Reading an antibody interface with SSV2p09, substitution by substitution

The target is the C-terminal part of SSV2p09, a fuselloviral protein from Saccharolobus solfataricus.

Target sequence: MINEHYYEGLQDKYDLTLYVKAKDSYYPLVWIDITGSSWTEEQSKERYGESVYAILSAKVEVAIKHDVMGRVWFIHYNDTEDKLKCISALQILNLERQGKIKKDKFERDAKSEYYLIPVSMWKNLVELRVAIKGFYQSFKEYLTRVSGK

The binder is an antibody Fv with these starting sequences: VH: DVQLQESGPSLVKPSQTLSLTCSVTGDFIFLTSWSWIRKFPGNRLEYMGYVAVFDFTFYNPSLKSRISITRDTSKNQYYLDLNSVTTEDTATYYCANSRGVYWGQGTLVTVSA VL: DIVLTQSPATLSVTPGNSVSLSCRASQSVSDLLHWYQQKSHESPRLLIKFASKLESGIPSRFSGSGSGTDFTLSINSVETEDFGMYFCQQLGGGLHTFGGGTKLEIK

Structure prediction before any mutation:
């Protein structure tokens, strides 16, 4: 049985929690954090050749601690494409492992580390929809096994 | 109580594939991450990799072309395949949840002609 | 690649005395560091999670401290059952690497 106390407090770390209803209970499926405007300052474009969006590394660390890296997603509005874009904590970590991004401090907030993620590395919102469908299917299979009488 | 148990051969010939199974009871594996770790003679631990939701995997770069970790959530089992083994792969192999709270008892695998 | 360097490699201690074991990371891992004990013929046992949090069922004589690159496991008043290997493990970036270990042995 999924222990809801294990996930207690996670809803306070992120902007949204999506739940699935099973009987009279709600089980957390994914956590979503909506980023503000891009860090599109001219200096960022000169350094990276494109705009970047910053994610507090602490928000990714929370996902590591709770083993929910593939269930935590970040969303921003992409002005150029006039679309919402997304990326999961797991995808951020994979990019870091590949050496494609690194944690850095930003001049405006020297106390916090951020992942500075170029716009081209963010994903179409379809990927979040596919992830949600996959988690829902896995959870439905779990409920069938638990109740399989 | 959560229990993990490794199973598979104790002796494998060089160049063959080492295949191990971890059977998990007392918990369901489908939403969390599950690891393989090995201990060499001389008490050095090496993290080999994990499998997570949607069958995402991470592999130690030193093993990346030789290792495969998969799972079967219907059997509540996950698996290690290590290709092209040499005598340097002789070790005690452990399965564990990625948080490190639950470990199997370990299985010694010897690679020898 | 993050390298964990544990020191000393071997530490001899008389039961009743206190010891400290060091784990140093080649780059910051924040507080994403675990400590394990492994006795002969046993599986690793989680002692300290996230640098300083004592795992359930572990005696309070064990404690952990540090953040970033320098981490310490402390054992107050070592008991005969505490002898064995001690490993640190970092989880920074979702990587899971181990240090080389410290052997705690009777003096």
């Amino acid at each position: 049985m999924i222990n809801e106390h294990y996930y207690e407090g996670l809803q306070d770390k992120y902007d949204l929690t999506l739940y699935v209803k099973a009987k009279d209970s709600y089980y957390p499926l994914v956590w979503i954090d909506i980023t503000g405007s891009s860090w599109t300052e001219e200096q960022s474009k000169e350094r990276y050749g494109e705009s970047v969006y910053a994610i507090l590394s602490a928000k990714v660390e929370v996902a590591i601690k709770h083993d929910v890296m593939g269930r935590v997603w970040f969303i921003h509005y992409n002005d150029t494409e006039d679309k919402l874009k997304c990326i999961s904590a797991l995808q951020i970590l994979n990019l870091e492992r590949q050496g494609k991004i690194k944690k850095d401090k930003f001049e405006r907030d020297a106390k916090s580390e951020y992942y500075l993620i170029p716009v081209s590395m963010w994903k179409n919102l379809v990927e979040l929809r596919v992830a949600i469908k996959g988690f829902y299917q896995s959870f439905k299979e779990y409920l069938t096994r638990v109740s399989g009488k | 109580d959560v229990q993990l148990q490794e199973s598979g051969p104790s002796l494998v010939k060089p160049s063959q594939t080492l295949s191990l199974t971890c059977s998990v009871t007392g918990d369901f594996i489908f939403l969390t991450s599950w690891s393989w770790i090995r201990k060499f003679p001389g008490n050095r631990l090496e993290y080999m990799g994990y499998v997570a939701v949607f069958d995402f995997t991470f592999y130690n770069p030193s093993l990346k072309s030789r290792i495969s970790i998969t799972r079967d959530t219907s059997k509540n089992q996950y698996y290690l395949d290590l290709n092209s083994v040499t005598t340097e792969d002789t070790a005690t192999y452990y399965c564990a949840n990625s948080r490190g709270v639950y470990w199997g008892q370990g299985t010694l695998v010897t690679v020898s002609a | 690649d993050i390298v964990l360097t544990q020191s000393p490699a071997t530490l001899s201690v008389t039961p009743g005395n206190s010891v400290s074991l060091s784990c140093r990371a080649s780059q910051s891992v924040s507080d994403l560091l675990h400590w394990y004990q492994q006795k002969s013929h046993e599986s690793p046992r989680l002692l300290i999670k996230f640098a300083s949090k004592l795992e359930s069922g572990i005696p309070s004589r064990f404690s952990g401290s540090g953040s970033g690159t320098d981490f310490t496991l402390s054992i107050n008043s070592v008991e005969t059952e505490d002898f064995g290997m001690y490993f640190c493990q970092q989880l920074g970036g979702g990587l899971h690497t181990f240090g080389g270990g410290t052997k705690l042995e009777i003096k």

The site is largely helical. It includes Tyr6 near the N-terminus, a polar stretch from Glu61 through Lys65 to the loop bearing Asp67 and Met69, a helix carrying Leu90 and Arg97, and an aromatic surface around Phe135 and Tyr142. Binder residues carry H: for the heavy chain or L: for the light, and target residues have no prefix. Numbering runs sequentially along each chain and follows no antibody convention.

All structures and binding effects here come from computer models, and none has been measured. Each mutant is made from the current lead, initially the starting design, and compared with it.

What happens if we combine H:Arg99Tyr with L:Phe50Leu? The arginine, in CDR-H3, packs against Tyr6 and hydrogen-bonds to it, while the phenylalanine, in CDR-L2, rests on Lys65.

Prediction: The pair is predicted to be severely damaging. The model cannot place the antibody reliably, so there are no new contacts to read, and this mutant alone cannot tell us which substitution is responsible.

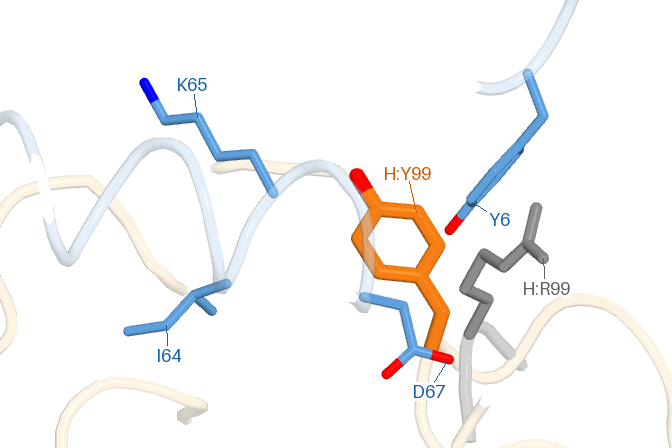
H:Arg99Tyr near Tyr6, Ile64, Lys65 and Asp67, with the old side chain gray, the new one orange and target residues blue. Each close-up shows one of several predicted models, with close polar atoms joined by dashes; only those that persist from model to model count as bonds in the text.

How about L:Leu32Ala together with L:Leu91Ile? The first leucine, in CDR-L1, lies against Ile64 and Lys65, and the second, in CDR-L3, just grazes Ile64.

Prediction: This is a far poorer predicted binder, again without a trustworthy structure. Alanine may leave a gap, and isoleucine's branching near the backbone may disturb the loop, but we cannot separate the two.

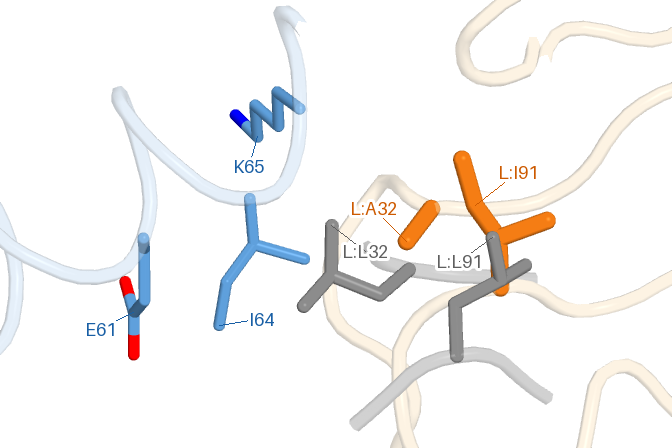
L:Leu32Ala and L:Leu91Ile beside Glu61, Ile64 and Lys65.

What does L:Phe50Leu do by itself, replacing the ring that rests on Lys65?

Prediction: It is predicted to destabilize the complex. Leucine still touches Lys65, but perhaps offers less than an aromatic face, which can attract a positive charge. The loss is milder than with H:Arg99Tyr alongside, suggesting that the tyrosine adds harm of its own.

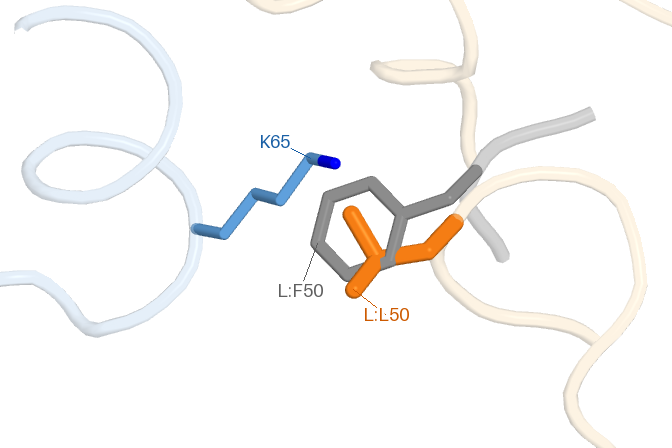
L:Phe50Leu next to Lys65.

In CDR-H1, H:Leu31 touches Ile2. What should we expect from H:Leu31Phe?

Prediction: The substitution is predicted to be tolerated. The ring packs on Phe139 instead, apparently trading one hydrophobic contact for another of similar worth. The current lead keeps its leucine.

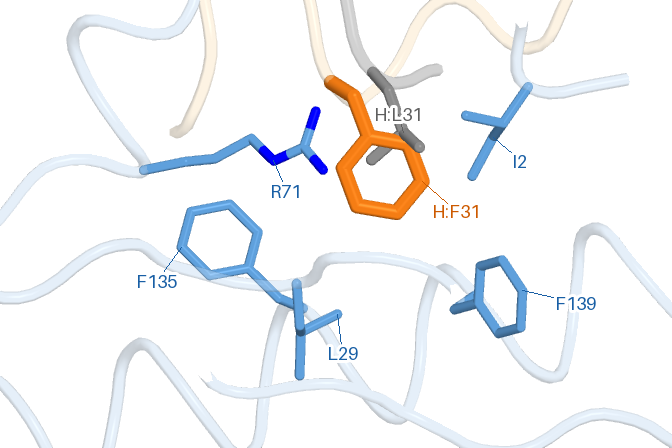
H:Leu31Phe among Ile2, Leu29, Arg71, Phe135 and Phe139.

In CDR-H2, H:Phe56 packs on Leu90 and H:Phe58 on Arg97. How does the design respond to H:Phe56Ile with H:Phe58Thr?

Prediction: Predicted binding is essentially unchanged, and neither substitution is kept. Isoleucine still reaches Leu90 and threonine still reaches Arg97, so these contacts do not seem to require rings.

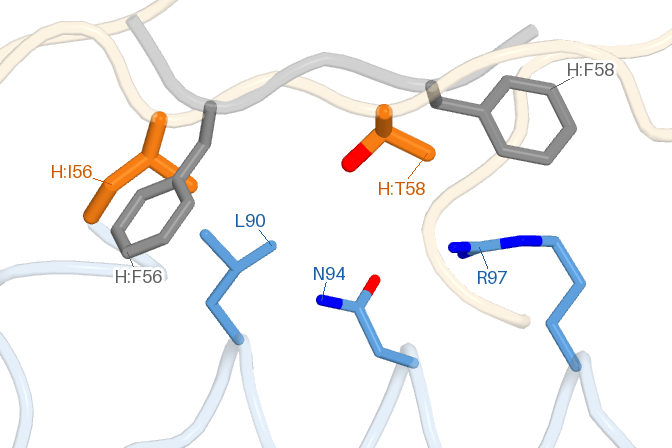
H:Phe56Ile and H:Phe58Thr by Leu90, Asn94 and Arg97.

Neither H:Asp27 in CDR-H1 nor H:Ser98 in CDR-H3 makes steady contact with the target. What follows from H:Asp27Leu plus H:Ser98Phe?

Prediction: The mutant is a better predicted binder and becomes the current lead. H:Phe98 packs on Ile64, Asp67 and Met69, while H:Leu27 finds no lasting partner. Elsewhere, H:Phe30 exchanges Ser138 for Arg145, and H:Arg99 loses its hydrogen bond to Tyr6. Covering the nonpolar side chains of Ile64 and Met69 is a plausible source of the gain, though neither substitution is tested alone.

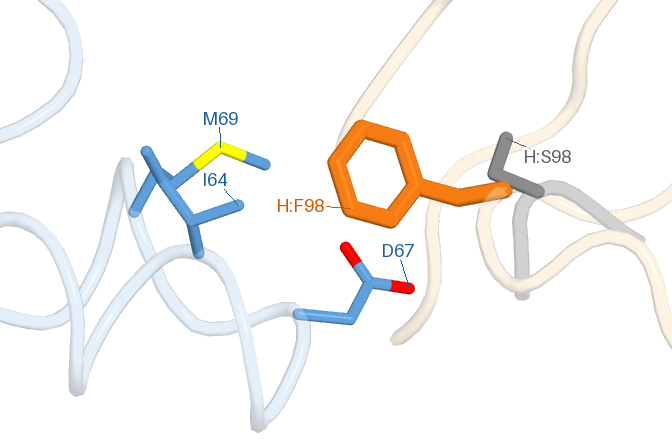
H:Ser98Phe with Ile64, Asp67 and Met69.

H:Arg99 now packs on Tyr6 and hydrogen-bonds to the backbone of Lys65. Where does H:Arg99Lys leave us?

Prediction: Lysine is predicted to be tolerated, and arginine stays. The new side chain lies along Tyr6, His66 and Asp67 without that backbone bond. A long, flexible, positive residue near acidic Asp67 may be what counts.

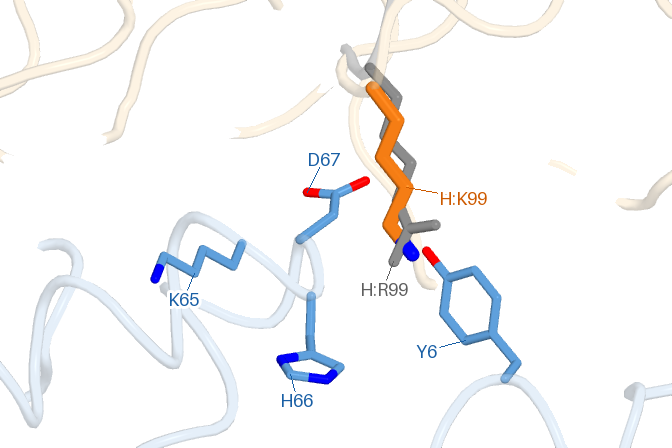
H:Arg99Lys alongside Tyr6, Lys65, His66 and Asp67.

Suppose we make L:Phe50Glu, changing the ring on Lys65 to an acid. What then?

Prediction: Glutamate is predicted to stabilize the complex and is carried forward. It packs on Lys65, and opposite charges could explain why it succeeds where leucine does not, although no salt bridge appears in this model. The heavy chain also resettles: H:Arg99 gains Asp67, and H:Phe30 leaves Tyr142 and Arg145 for Phe135 and Ser138.

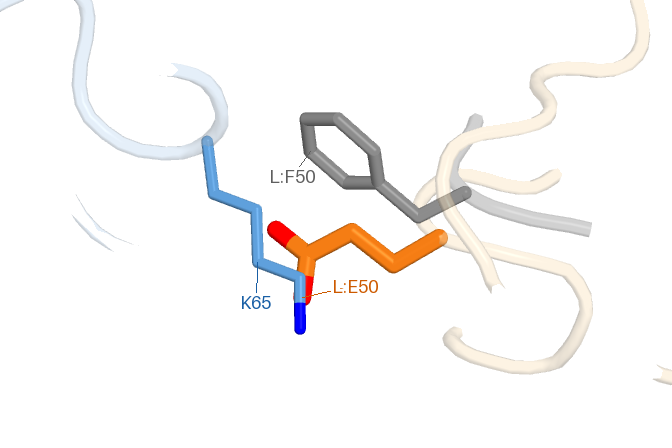
L:Phe50Glu next to Lys65.

What of H:Phe58Glu combined with L:Glu50Gln? The phenylalanine lies on Arg97 and the glutamate on Lys65.

Prediction: Together they make a poorer predicted binder, even though H:Glu58 forms a salt bridge with Arg97. L:Gln50 still touches Lys65, but H:Arg99 loses its backbone bond there and L:Leu91 slips off Ile64. Removing the charge at L:50 may be costly, or the new bridge may not repay the water it displaces. Either substitution could be at fault.

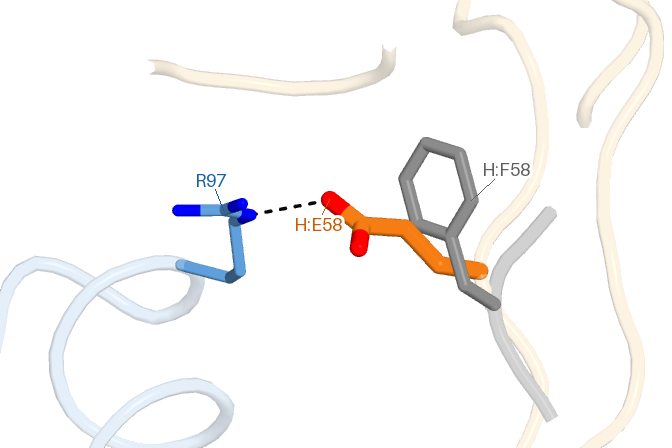
H:Phe58Glu facing Arg97.

Now take H:Arg99Tyr with L:Ser30His. The arginine contacts Tyr6, Asp67 and the Lys65 backbone, and the serine, in CDR-L1, hydrogen-bonds to Glu61. Which way does this go?

Prediction: The combination is predicted to be damaging. L:His30 hydrogen-bonds to both Glu61 and Glu113, but H:Tyr99 only packs on Lys65, giving up the arginine's other contacts. That makes tyrosine the likelier cause, though the histidine's share is unknown.

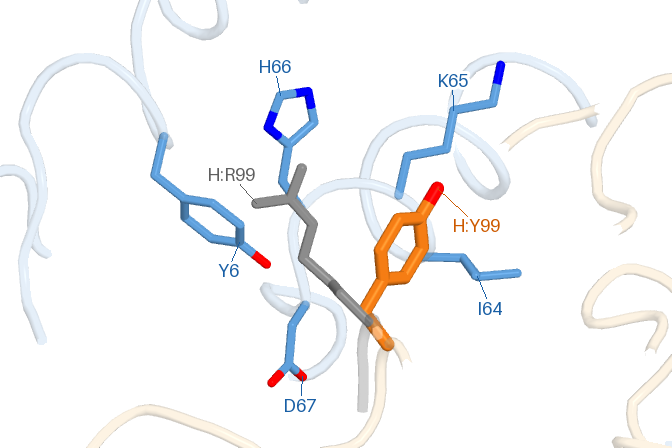
H:Arg99Tyr near Tyr6, Ile64, Lys65, His66 and Asp67.

What if both H:Phe58Glu and H:Arg99Asp are introduced, replacing the ring on Arg97 and the arginine by Tyr6, Lys65 and Asp67?

Prediction: The complex is predicted to be greatly destabilized, and no dependable arrangement emerges. Aspartate is short and would bring negative charge toward Asp67, a reasonable suspicion, but the glutamate may contribute too.

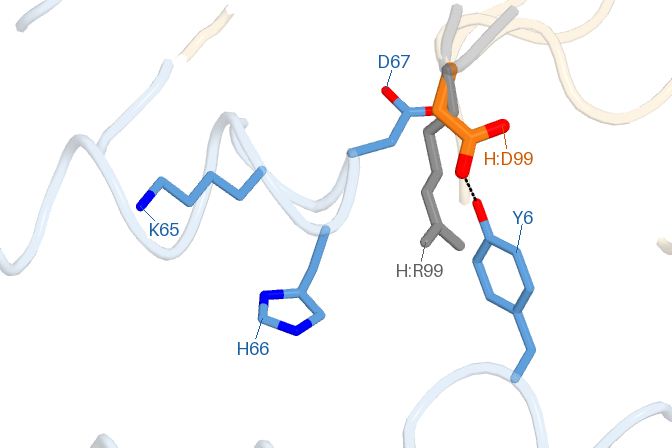
H:Arg99Asp with Tyr6, Lys65, His66 and Asp67.

H:Phe28, in CDR-H1, packs against Tyr142. What difference does the hydroxyl of H:Phe28Tyr make?

Prediction: Hardly any, as the substitution is predicted to be neutral, and it is not retained. The ring stays on Tyr142 and the hydroxyl finds no target partner, while nearby H:Phe30 loses touch with Phe135.

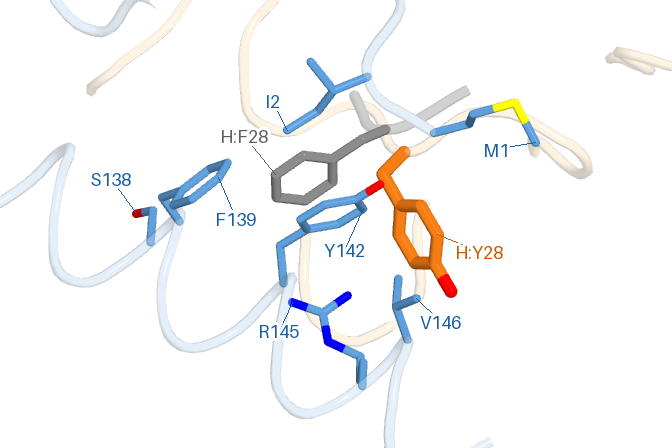
H:Phe28Tyr amid Met1, Ile2, Ser138, Phe139, Tyr142, Arg145 and Val146.

In the same loop, H:Leu27 brushes Met1, and H:Phe30 packs on Phe135 and Ser138. How do H:Leu27Phe and H:Phe30Ser fare together?

Prediction: They are predicted to be advantageous, and both enter the current lead. H:Phe27 packs on Asn3 and Tyr6, and H:Ser30 hydrogen-bonds to Ser138. H:Leu31 gains packing on Tyr27 and a backbone hydrogen bond to Arg71, while H:Asn97 bonds to Tyr6. Relocating the bulk seems to let the loop settle more closely, with the credit belonging to the pair.

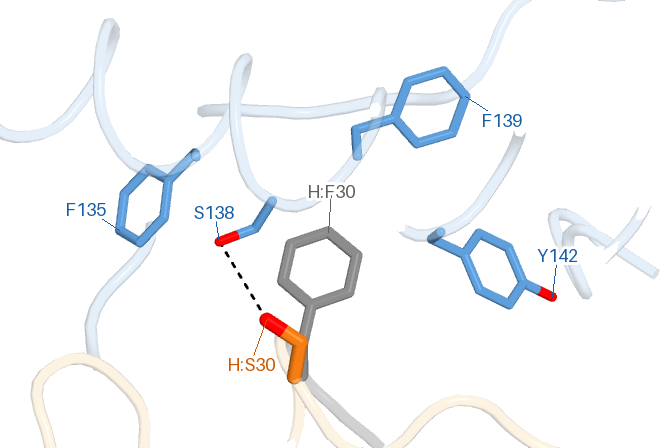
H:Phe30Ser beside Phe135, Ser138, Phe139 and Tyr142.

H:Leu31 now sits against Tyr27, Arg71 and Phe135. What does H:Leu31Phe do in this setting?

Prediction: Here it yields a poorer predicted binder. The backbone bond to Arg71 survives, but the ring packs on Phe135, Ser138 and Phe139, abandoning the packing on Tyr27 and Arg71. Leucine has probably acquired a snug fit that it lacked earlier, so the same substitution now has something to lose.

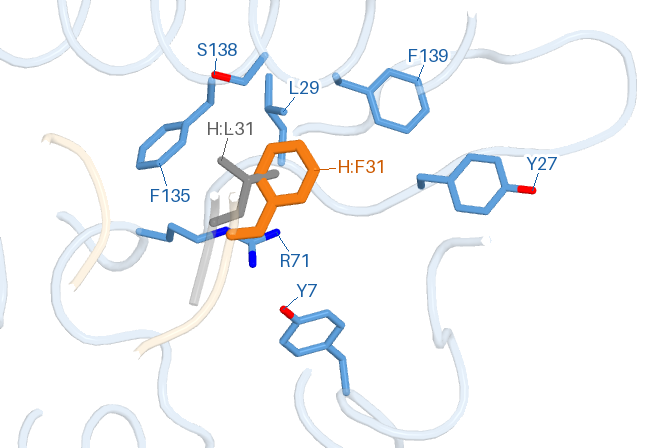
H:Leu31Phe among Tyr7, Tyr27, Leu29, Arg71, Phe135, Ser138 and Phe139.

L:Gly93, in CDR-L3, lightly skims Ile64, Leu93 and Glu96. What comes of adding a methyl group through L:Gly93Ala?

Prediction: Alanine is predicted to be tolerated, and glycine remains. The new residue packs on Glu96 and makes a backbone hydrogen bond to Arg97. The contacts do not explain why these additions bring no gain.

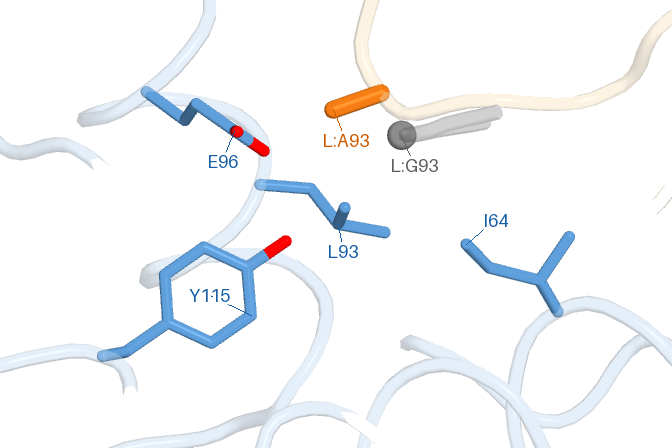
L:Gly93Ala near Ile64, Leu93, Glu96 and Tyr115.

How would H:Phe98Pro with L:Glu50Gln behave? The phenylalanine covers Ile64, Asp67 and Met69, and the glutamate lies on Lys65.

Prediction: This mutant is a much poorer predicted binder. Proline touches only Asp67, and glutamine stays on Lys65. H:Thr32 also loses Asp67, and H:Arg99 its bond to the Lys65 backbone. Lost hydrophobic cover, a constrained loop and the missing charge could all contribute.

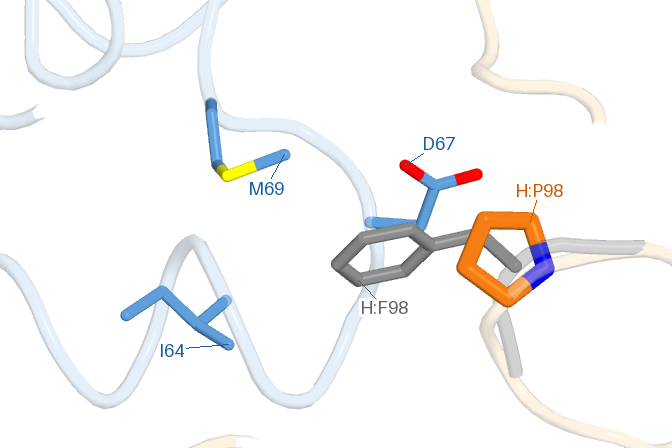
H:Phe98Pro with Ile64, Asp67 and Met69.

In the current lead, H:Arg99 hydrogen-bonds to the backbones of Tyr6 and Lys65 and packs on Tyr6, His66 and Asp67. What is the effect of H:Arg99Trp?

Prediction: Tryptophan is predicted to destabilize the complex severely. It packs on Ile64 and Lys65 instead, and a new salt bridge between L:Glu50 and Lys65 does not compensate. A rigid, neutral ring apparently cannot follow the path that arginine or lysine takes.

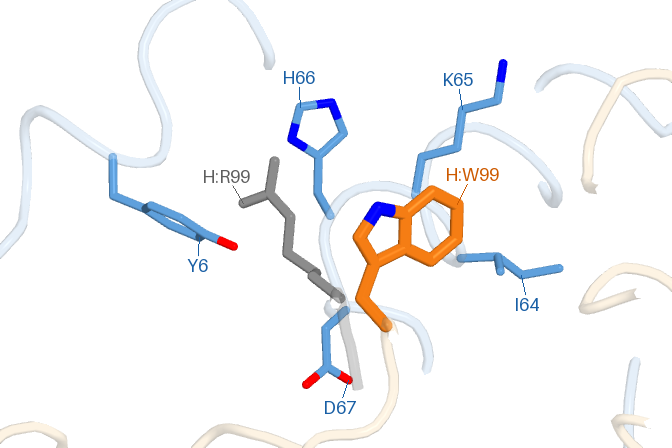
H:Arg99Trp near Tyr6, Ile64, Lys65, His66 and Asp67.

The best design overall carries H:Asp27Phe, H:Phe30Ser, H:Ser98Phe and L:Phe50Glu. It is a far better predicted binder than the starting design, and its interface is modelled with confidence.

Final sequences: VH: DVQLQESGPSLVKPSQTLSLTCSVTGFFISLTSWSWIRKFPGNRLEYMGYVAVFDFTFYNPSLKSRISITRDTSKNQYYLDLNSVTTEDTATYYCANFRGVYWGQGTLVTVSA VL: DIVLTQSPATLSVTPGNSVSLSCRASQSVSDLLHWYQQKSHESPRLLIKEASKLESGIPSRFSGSGSGTDFTLSINSVETEDFGMYFCQQLGGGLHTFGGGTKLEIK

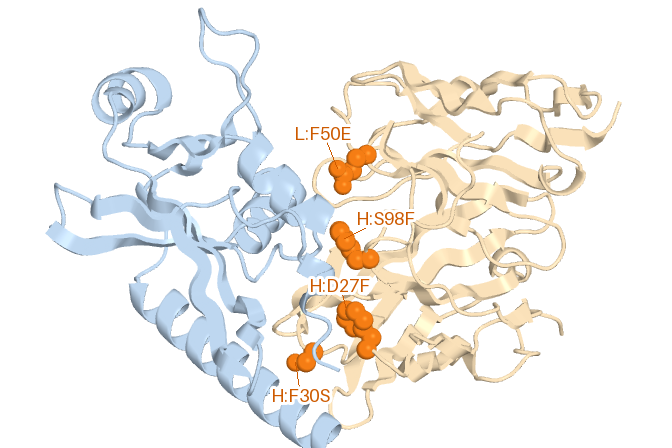
The whole final complex, with the target pale blue, the binder pale orange and side chains that differ from the start shown as orange spheres.

So what does this target want? Around Ile64 to Met69, the predictions favor a large hydrophobic ring at H:98, a long positive side chain at H:99 and an acid at L:50 beside Lys65. H:Ser33 hydrogen-bonds to Asp67, L:Asp31 pairs with Lys65 and L:Ser30 bonds to Glu61, though none of these is tested in isolation.

In CDR-H1 they favor a ring at H:27 against Tyr6 together with a small polar residue at H:30 by Ser138, leucine at H:31, and phenylalanine or tyrosine at H:28 on Tyr142. H:Val53 and H:Phe54 supply nonpolar cover for Phe135, while H:56 and H:58 can accept smaller side chains.

They argue against tryptophan at H:99, leucine at L:50, and phenylalanine at H:31 once that loop has settled. On evidence from paired substitutions only, they also discourage tyrosine or aspartate at H:99, proline at H:98, glutamate at H:58, glutamine at L:50 and disturbing L:Leu32 and L:Leu91 together. An added salt bridge or hydrogen bond has to be weighed against the contacts given up with it.